# Shaping a nanobody against a cupin domain

The target, a cupin type-2 domain-containing protein from Gluconobacter wancherniae: MRALFVSIVALSAPALAHAQHLDASKVSVIHPKSGVDMQELLGQGAALNSARQSIARFSIAPGTEYPESYNRASEEIFIVIAGRGTVWLDGKAQSLNTGDLVKIAPGVRHKVRADANVALSFYAISAPPFRPDDYVQTH

The starting nanobody, numbered sequentially rather than by an antibody scheme: EVQLVESGGGLVQPGGSLRLSCAASGGTFSSEAWGWFRQAPGKEREFVAAIRWSGGTTAYADSVKGRFTISADNSKNTAYLQMNSLKPEDTAVYYCAKFTLHMLFDWGQGTLVTVSS

All structures and all shifts in binding described here are computed predictions, and none has been checked by measurement.

## CDR3 and the target's strands

Round 1. The His102Met variant should, by prediction, bind more tightly than the starting design, which cannot be placed reliably on the target. The new CDR3 methionine lies against the target's strand residues Ser54, Ile55, Ala56, Phe58, Ala124, Ile125 and Ser126. A flexible, nonpolar chain probably suits this largely hydrophobic surface better than a polar ring. The variant becomes the template, the design on which further changes are made.

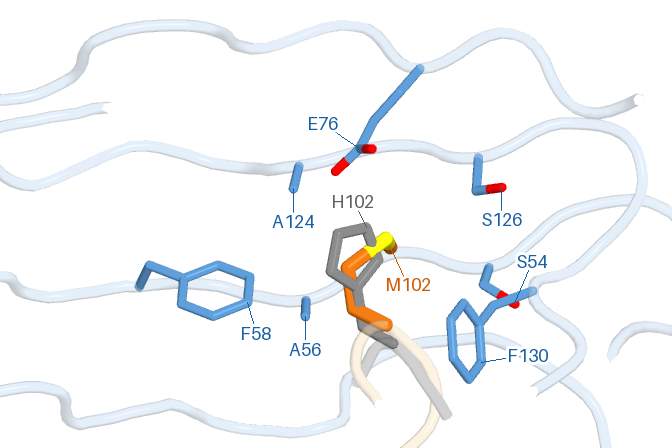
His102Met, with the old side chain in gray, the new one in orange, and target residues including Ser54, Ala56, Phe58 and Ala124 in blue. The close-ups each come from a single predicted structure, whose polar contacts are dashed; some don't hold up in repeat predictions, and the text doesn't count them.

Round 2. With Leu101Asn, the predicted hold on the target tightens. Leucine bonds through its backbone to the target's Glu40 and Ser54 and touches Glu40, Gly43 and Ala46. Asparagine keeps those hydrogen bonds, adds side-chain bonds to Glu40 and the Gln44 backbone, and pairs its own backbone with that of Phe130. The pose shifts, and the binder's Asp106 gains a backbone bond to the target's Pro32 and a salt bridge with Lys33. An amide seems better matched to these polar surroundings, and Asn101 is kept.

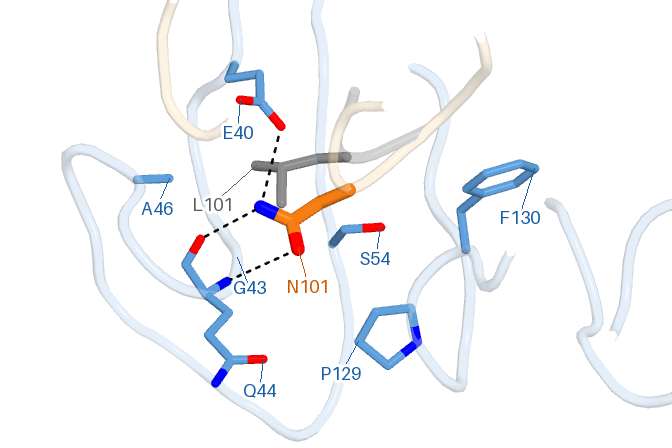
Leu101Asn among the target's Glu40, Gln44, Ser54 and Phe130.

## CDR2 and CDR3

Round 3. Relative to the template, Trp53Ser seems to leave predicted complex formation unaffected. Neither residue at this CDR2 position stays in touch with the target, so removing the large ring forfeits no contact. The template keeps Trp53.

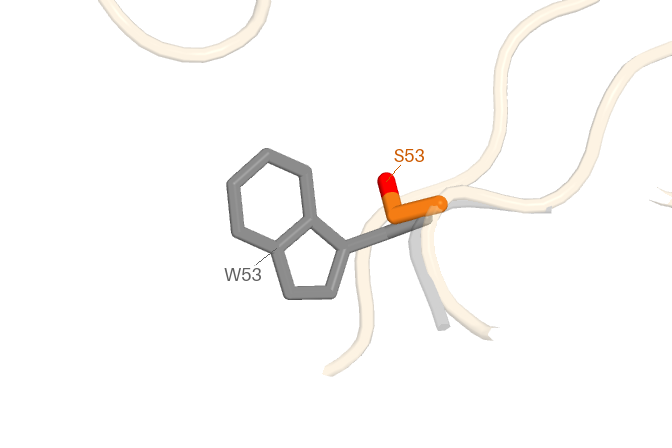
Trp53Ser, with no target residue near enough to be drawn.

Round 4. The Arg52Trp/Leu104Ile variant's predicted affinity increases. In CDR2, Arg52 only grazes the target's Gln44, whereas tryptophan rests on Pro132. In CDR3, residue 104 keeps the target's Tyr135 and trades Phe130 for Pro132. The pose shifts again, bringing the binder's Thr100 against Ile30. Asn101 gives up Gly43 and its side-chain bonds to Glu40 and Gln44, but bonds to the Leu42 backbone and touches the target's Ser54. Enclosing the proline with nonpolar groups plausibly helps, though neither change can be credited alone. Both enter the template.

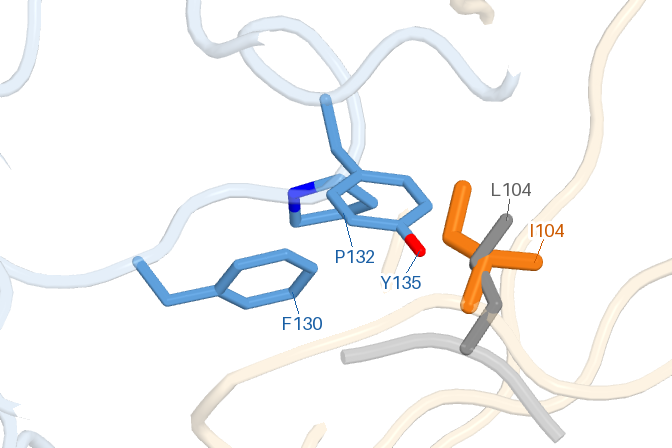
Leu104Ile beside the target's Phe130, Pro132 and Tyr135.

## CDR1 and the nonpolar contacts of CDR3

Round 5. With Ser30Asp/Phe99Glu, the binder is predicted to hold the target far less firmly. In the template, Ser30 of CDR1 brushes the target's Ser28 and Ile30, while Phe99 of CDR3 lies against Phe130 and Pro132. The variant has no dependable pose at all. Replacing an aromatic ring with a charge on that nonpolar patch is the likelier cause, but the two changes are not separated. Both are dropped.

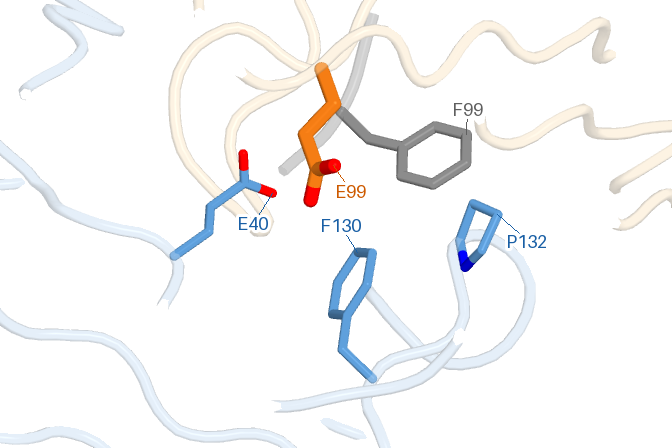
Phe99Glu, laid onto the template's pose, near the target's Glu40, Phe130 and Pro132.

Round 6. Met103Trp seems to diminish predicted affinity sharply. Methionine sits among the target's Pro32, Phe58, Tyr66 and Tyr135, and tryptophan exchanges Tyr135 for Met38. Nearby, the binder's Thr100 leaves Ile30 and bonds to Glu40. Asn101 loses its bonds to the Leu42 and Ile55 backbones while returning to Gly43 and Gln44. The rigid double ring probably fits this aromatic pocket only by disturbing the loop, so Met103 stays.

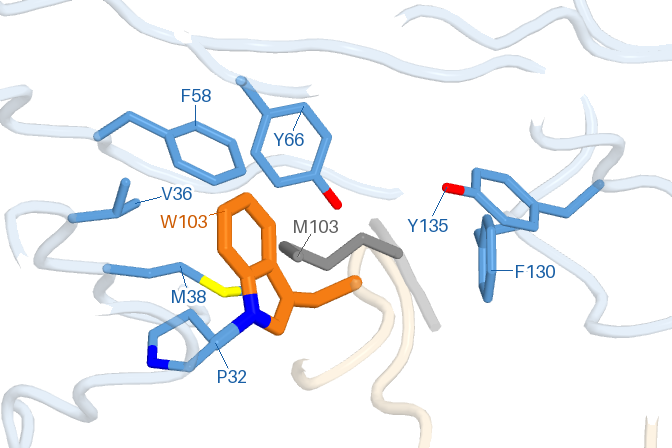
Met103Trp among the target's Pro32, Met38, Phe58, Tyr66 and Tyr135.

Round 7. The Phe99Trp variant is expected to bind less tightly than the template. Tryptophan touches the same target residues, Phe130 and Pro132, but the binder's Met103 loses Tyr135 and picks up Lys33. The larger ring may unsettle CDR3 without finding any new partner. Phe99 is retained.

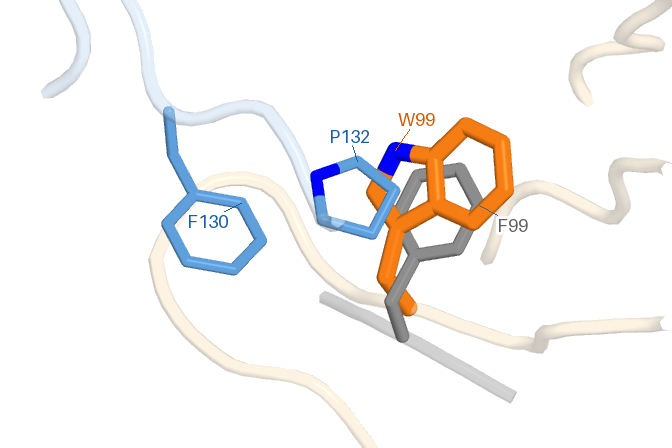
Phe99Trp next to the target's Phe130 and Pro132.

Round 8. With Ser30Val, the modelled hold on the target is essentially unchanged. Serine's faint contact with the target's Ser28 and Ile30 disappears, and valine forms no lasting one. This CDR1 position appears too peripheral for a nonpolar group to help, and serine remains.

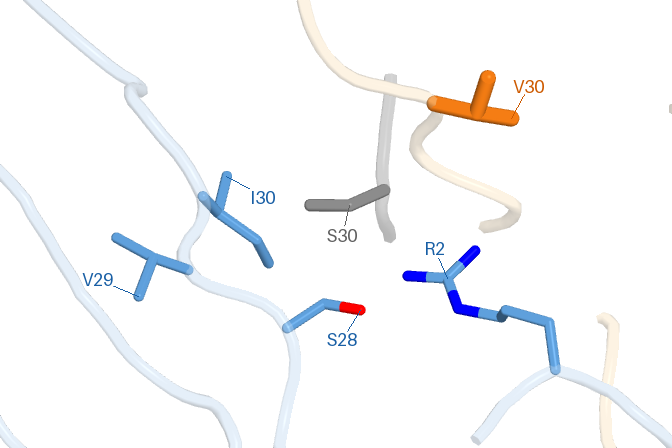
Ser30Val near the target's Ser28, Val29 and Ile30.

Round 9. Relative to the template, Thr100Val seems to strongly disfavor complex formation in the model. Threonine touches the target's Ile30, Met38 and Glu40, and valine swaps Glu40 for Pro32. The binder's Ala50 gains Pro132, but Asn101 loses its contact and backbone bond with the target's Ser54, along with its bond to the Ile55 backbone. Since valine is almost threonine's shape, the hydroxyl probably matters, perhaps by suiting the polar Glu40 and keeping the loop in register. Thr100 stays.

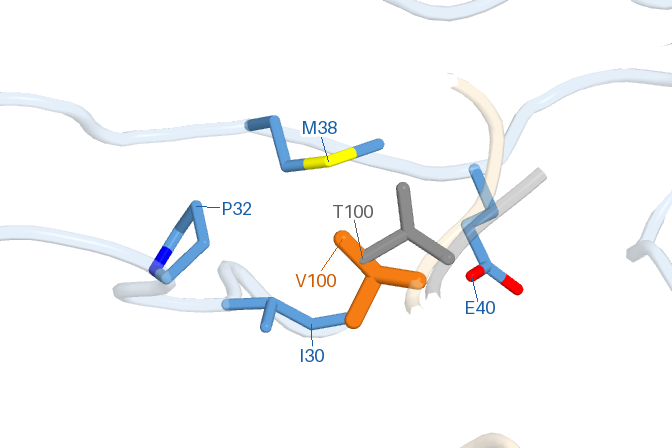
Thr100Val with the target's Ile30, Pro32, Met38 and Glu40.

Round 10. The Ile104Val variant's computed affinity decreases greatly. Both side chains reach the target's Pro132 and Tyr135, and the binder's Phe105 even gains Ile30, so the contacts do not explain the loss. Valine is one carbon shorter and may fill the space less completely. The template keeps isoleucine.

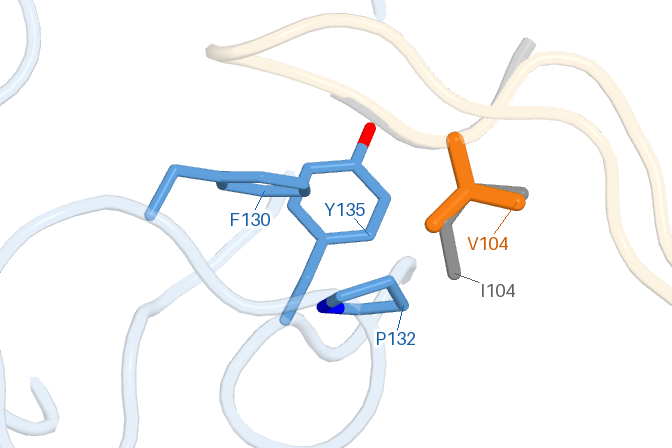
Ile104Val beside the target's Phe130, Pro132 and Tyr135.

## CDR2 and the loop around the target's Gly45

Round 11. With Trp53Ser, the binder is predicted to hold the target more firmly. As in round 3, where the same change was neutral, neither residue makes a lasting target contact, so contacts offer no explanation. The template has since gained Trp52 and Ile104 and shifted its pose, and a small neighbor may now let Trp52 settle more easily. A change can evidently depend on its background. Ser53 joins the template.

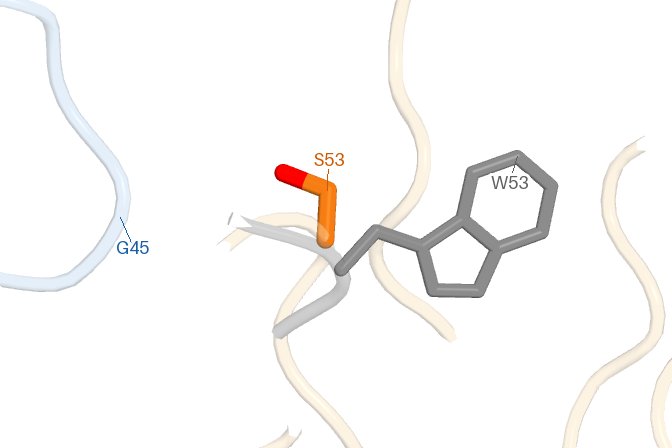
Trp53Ser near the target's Gly45.

Round 12. Gly55Ile seems to leave predicted affinity intact. The binder's glycine has no regular partner, whereas isoleucine reaches the target's Gln44 and Gly45. This loop presumably offers too little nonpolar surface to reward the extra contact. Gly55 remains.

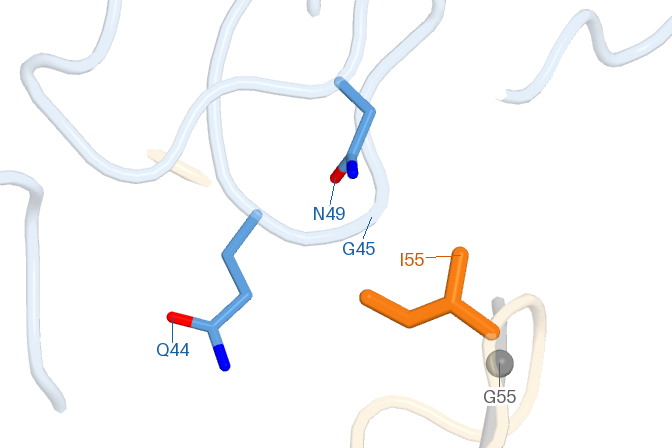
Gly55Ile near the target's Gln44, Gly45 and Asn49.

Round 13. The Phe29Ser/Ser54Arg variant should, by prediction, bind about as well as the template. In CDR1, Phe29 has no persistent target contact, and serine merely skims the target's Ile30 and His31. In CDR2, arginine touches the target's Gly45 just as serine does. The interface hardly differs, and neither change is adopted.

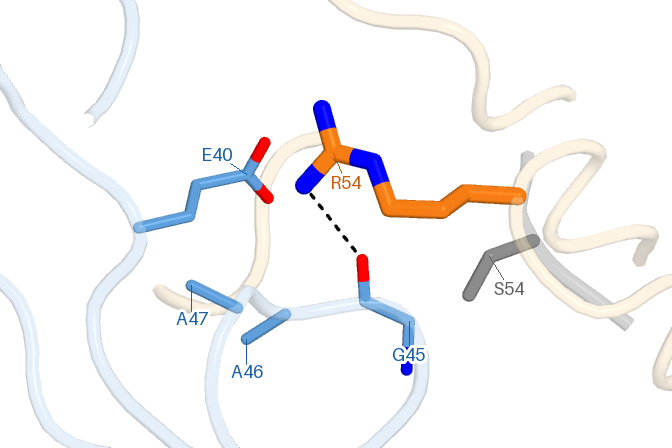
The binder's Ser54Arg near the target's Gly45, Ala46 and Ala47.

Round 14. With Ser54Arg/Gly55Ile, the predicted hold is again about the same. The binder's Arg54 goes beyond serine's simple contact, forming hydrogen bonds to the backbone of the target's Gly45 and Ala46, and Ile55 touches Gln44 and Gly45. Meanwhile the binder's Met103 loses Met38, which it touches in the current template. Bonds at the rim may gain little because water can satisfy the same groups. The template is unaltered.

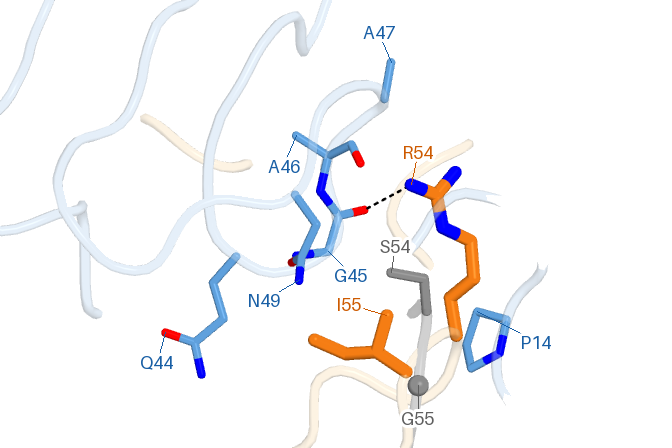
The binder's Ser54Arg/Gly55Ile beside the target's Gln44, Gly45 and Ala46.

## The CDR3 core and the CDR2 rim

Round 15. Relative to the template, Met103Ile seems to disfavor predicted complex formation. Both residues touch the target's Pro32, Met38, Phe58, Tyr66 and Tyr135, so the partners alone do not account for it. Together with the tryptophan result, this suggests that the pocket prefers a slender, flexible chain to a branched or bulky one. Met103 is kept.

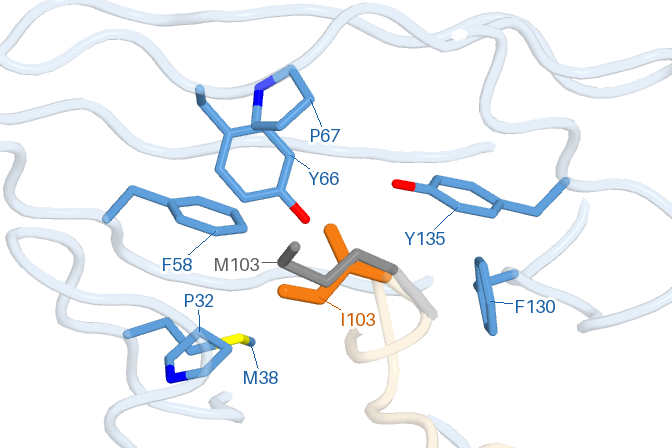
Met103Ile among the target's Pro32, Met38, Phe58, Tyr66 and Tyr135.

Round 16. The Ser54Arg variant's predicted affinity is maintained. Here the binder's arginine loses serine's contact with the target's Gly45 and finds no stable replacement, while Met103 again loses Met38. Arginine behaves differently in each variant that carries it, with similar outcomes, which suggests that little depends on this position. Serine stays.

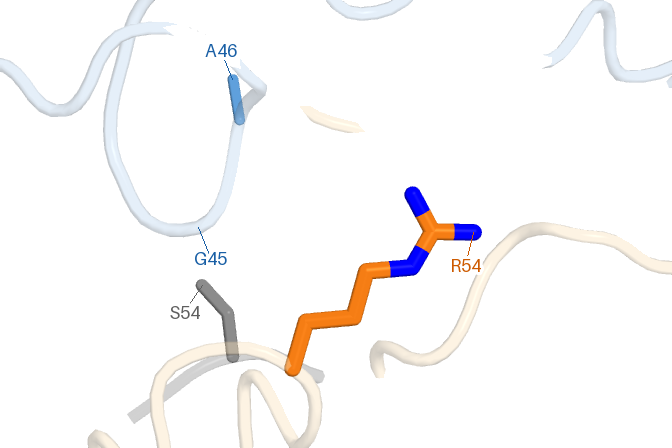
The binder's Ser54Arg near the target's Gly45 and Ala46.

Round 17. With Phe99Tyr, the binder is modelled to hold the target much less firmly. Tyrosine still meets the target's Phe130 and Pro132, but the binder's Ile104 loses Pro132. The added hydroxyl may crowd this nonpolar cluster or lack a bonding partner. Every replacement tried here is larger or more polar than phenylalanine, which remains in the template.

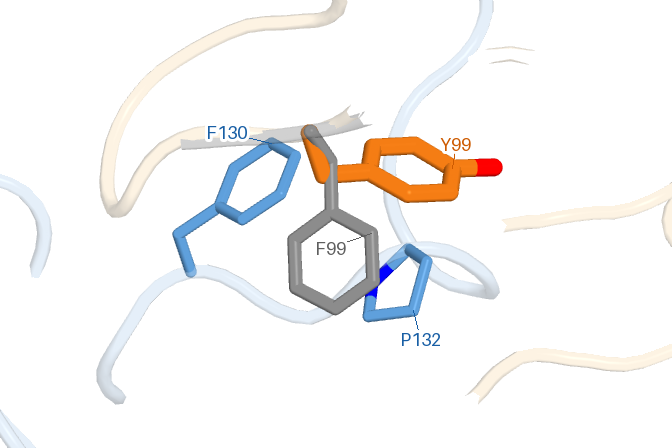
Phe99Tyr next to the target's Phe130 and Pro132.

Round 18. Met102Phe seems to diminish predicted affinity greatly. Phenylalanine keeps all of methionine's partners on the target's strands and adds Met38. However, the binder's Thr100 loses Ile30, and Asn101 loses its packing against Glu40 and its bond to the Leu42 backbone. A rigid ring probably displaces the loop where methionine can bend to fit. Met102 is retained.

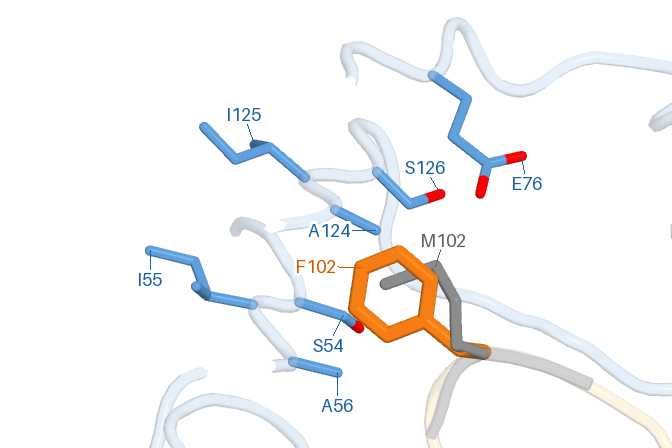
Met102Phe against the target's Ser54, Ile55, Ala56, Ala124 and Ser126.

## What the target asks of a binder

The best design is the template from round 11, carrying Arg52Trp/Trp53Ser/Leu101Asn/His102Met/Leu104Ile. It has a confidently modelled interface and is predicted to bind far better than the start.

Its sequence: EVQLVESGGGLVQPGGSLRLSCAASGGTFSSEAWGWFRQAPGKEREFVAAIWSSGGTTAYADSVKGRFTISADNSKNTAYLQMNSLKPEDTAVYYCAKFTNMMIFDWGQGTLVTVSS

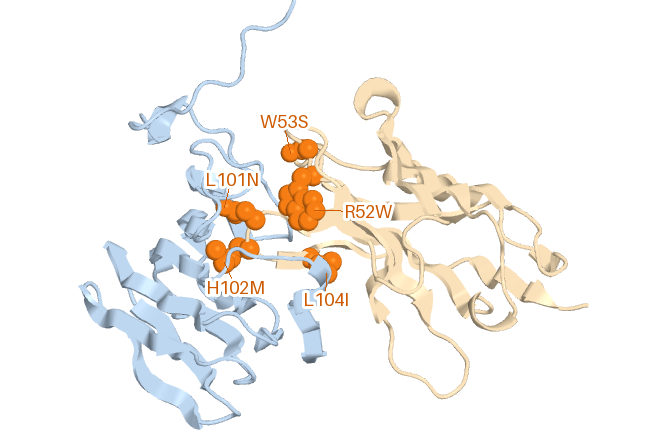
The final complex, with the target in pale blue, the binder in pale orange, and side chains that differ from the start as orange spheres.

The predictions favor an interface carried by CDR3. Methionine suits both position 102, against the target's strands around Ala56 and Ile125, and position 103, in the pocket formed by Pro32, Met38, Phe58, Tyr66 and Tyr135. Beside them the model prefers small polar residues: Thr100 next to the target's Glu40, and Asn101 bonding to Glu40, Leu42, Ser54 and Ile55.

The target's Pro132 is the other focus, surrounded by the binder's Phe99, Ile104 and Trp52 and the framework residues Phe37 and Phe47. Here the predictions favor a plain phenyl ring at 99 and isoleucine over valine at 104. Just behind Trp52, they favor serine over tryptophan at 53.

The changes to avoid, by these predictions, are bulky rings at 102 or 103, branching at 103, loss of the hydroxyl at 100, a shorter chain at 104, and extra size or polarity at 99. Added contacts from binder positions 54 and 55 bring no predicted gain. A close fit in CDR3 appears to matter more than reaching additional target residues.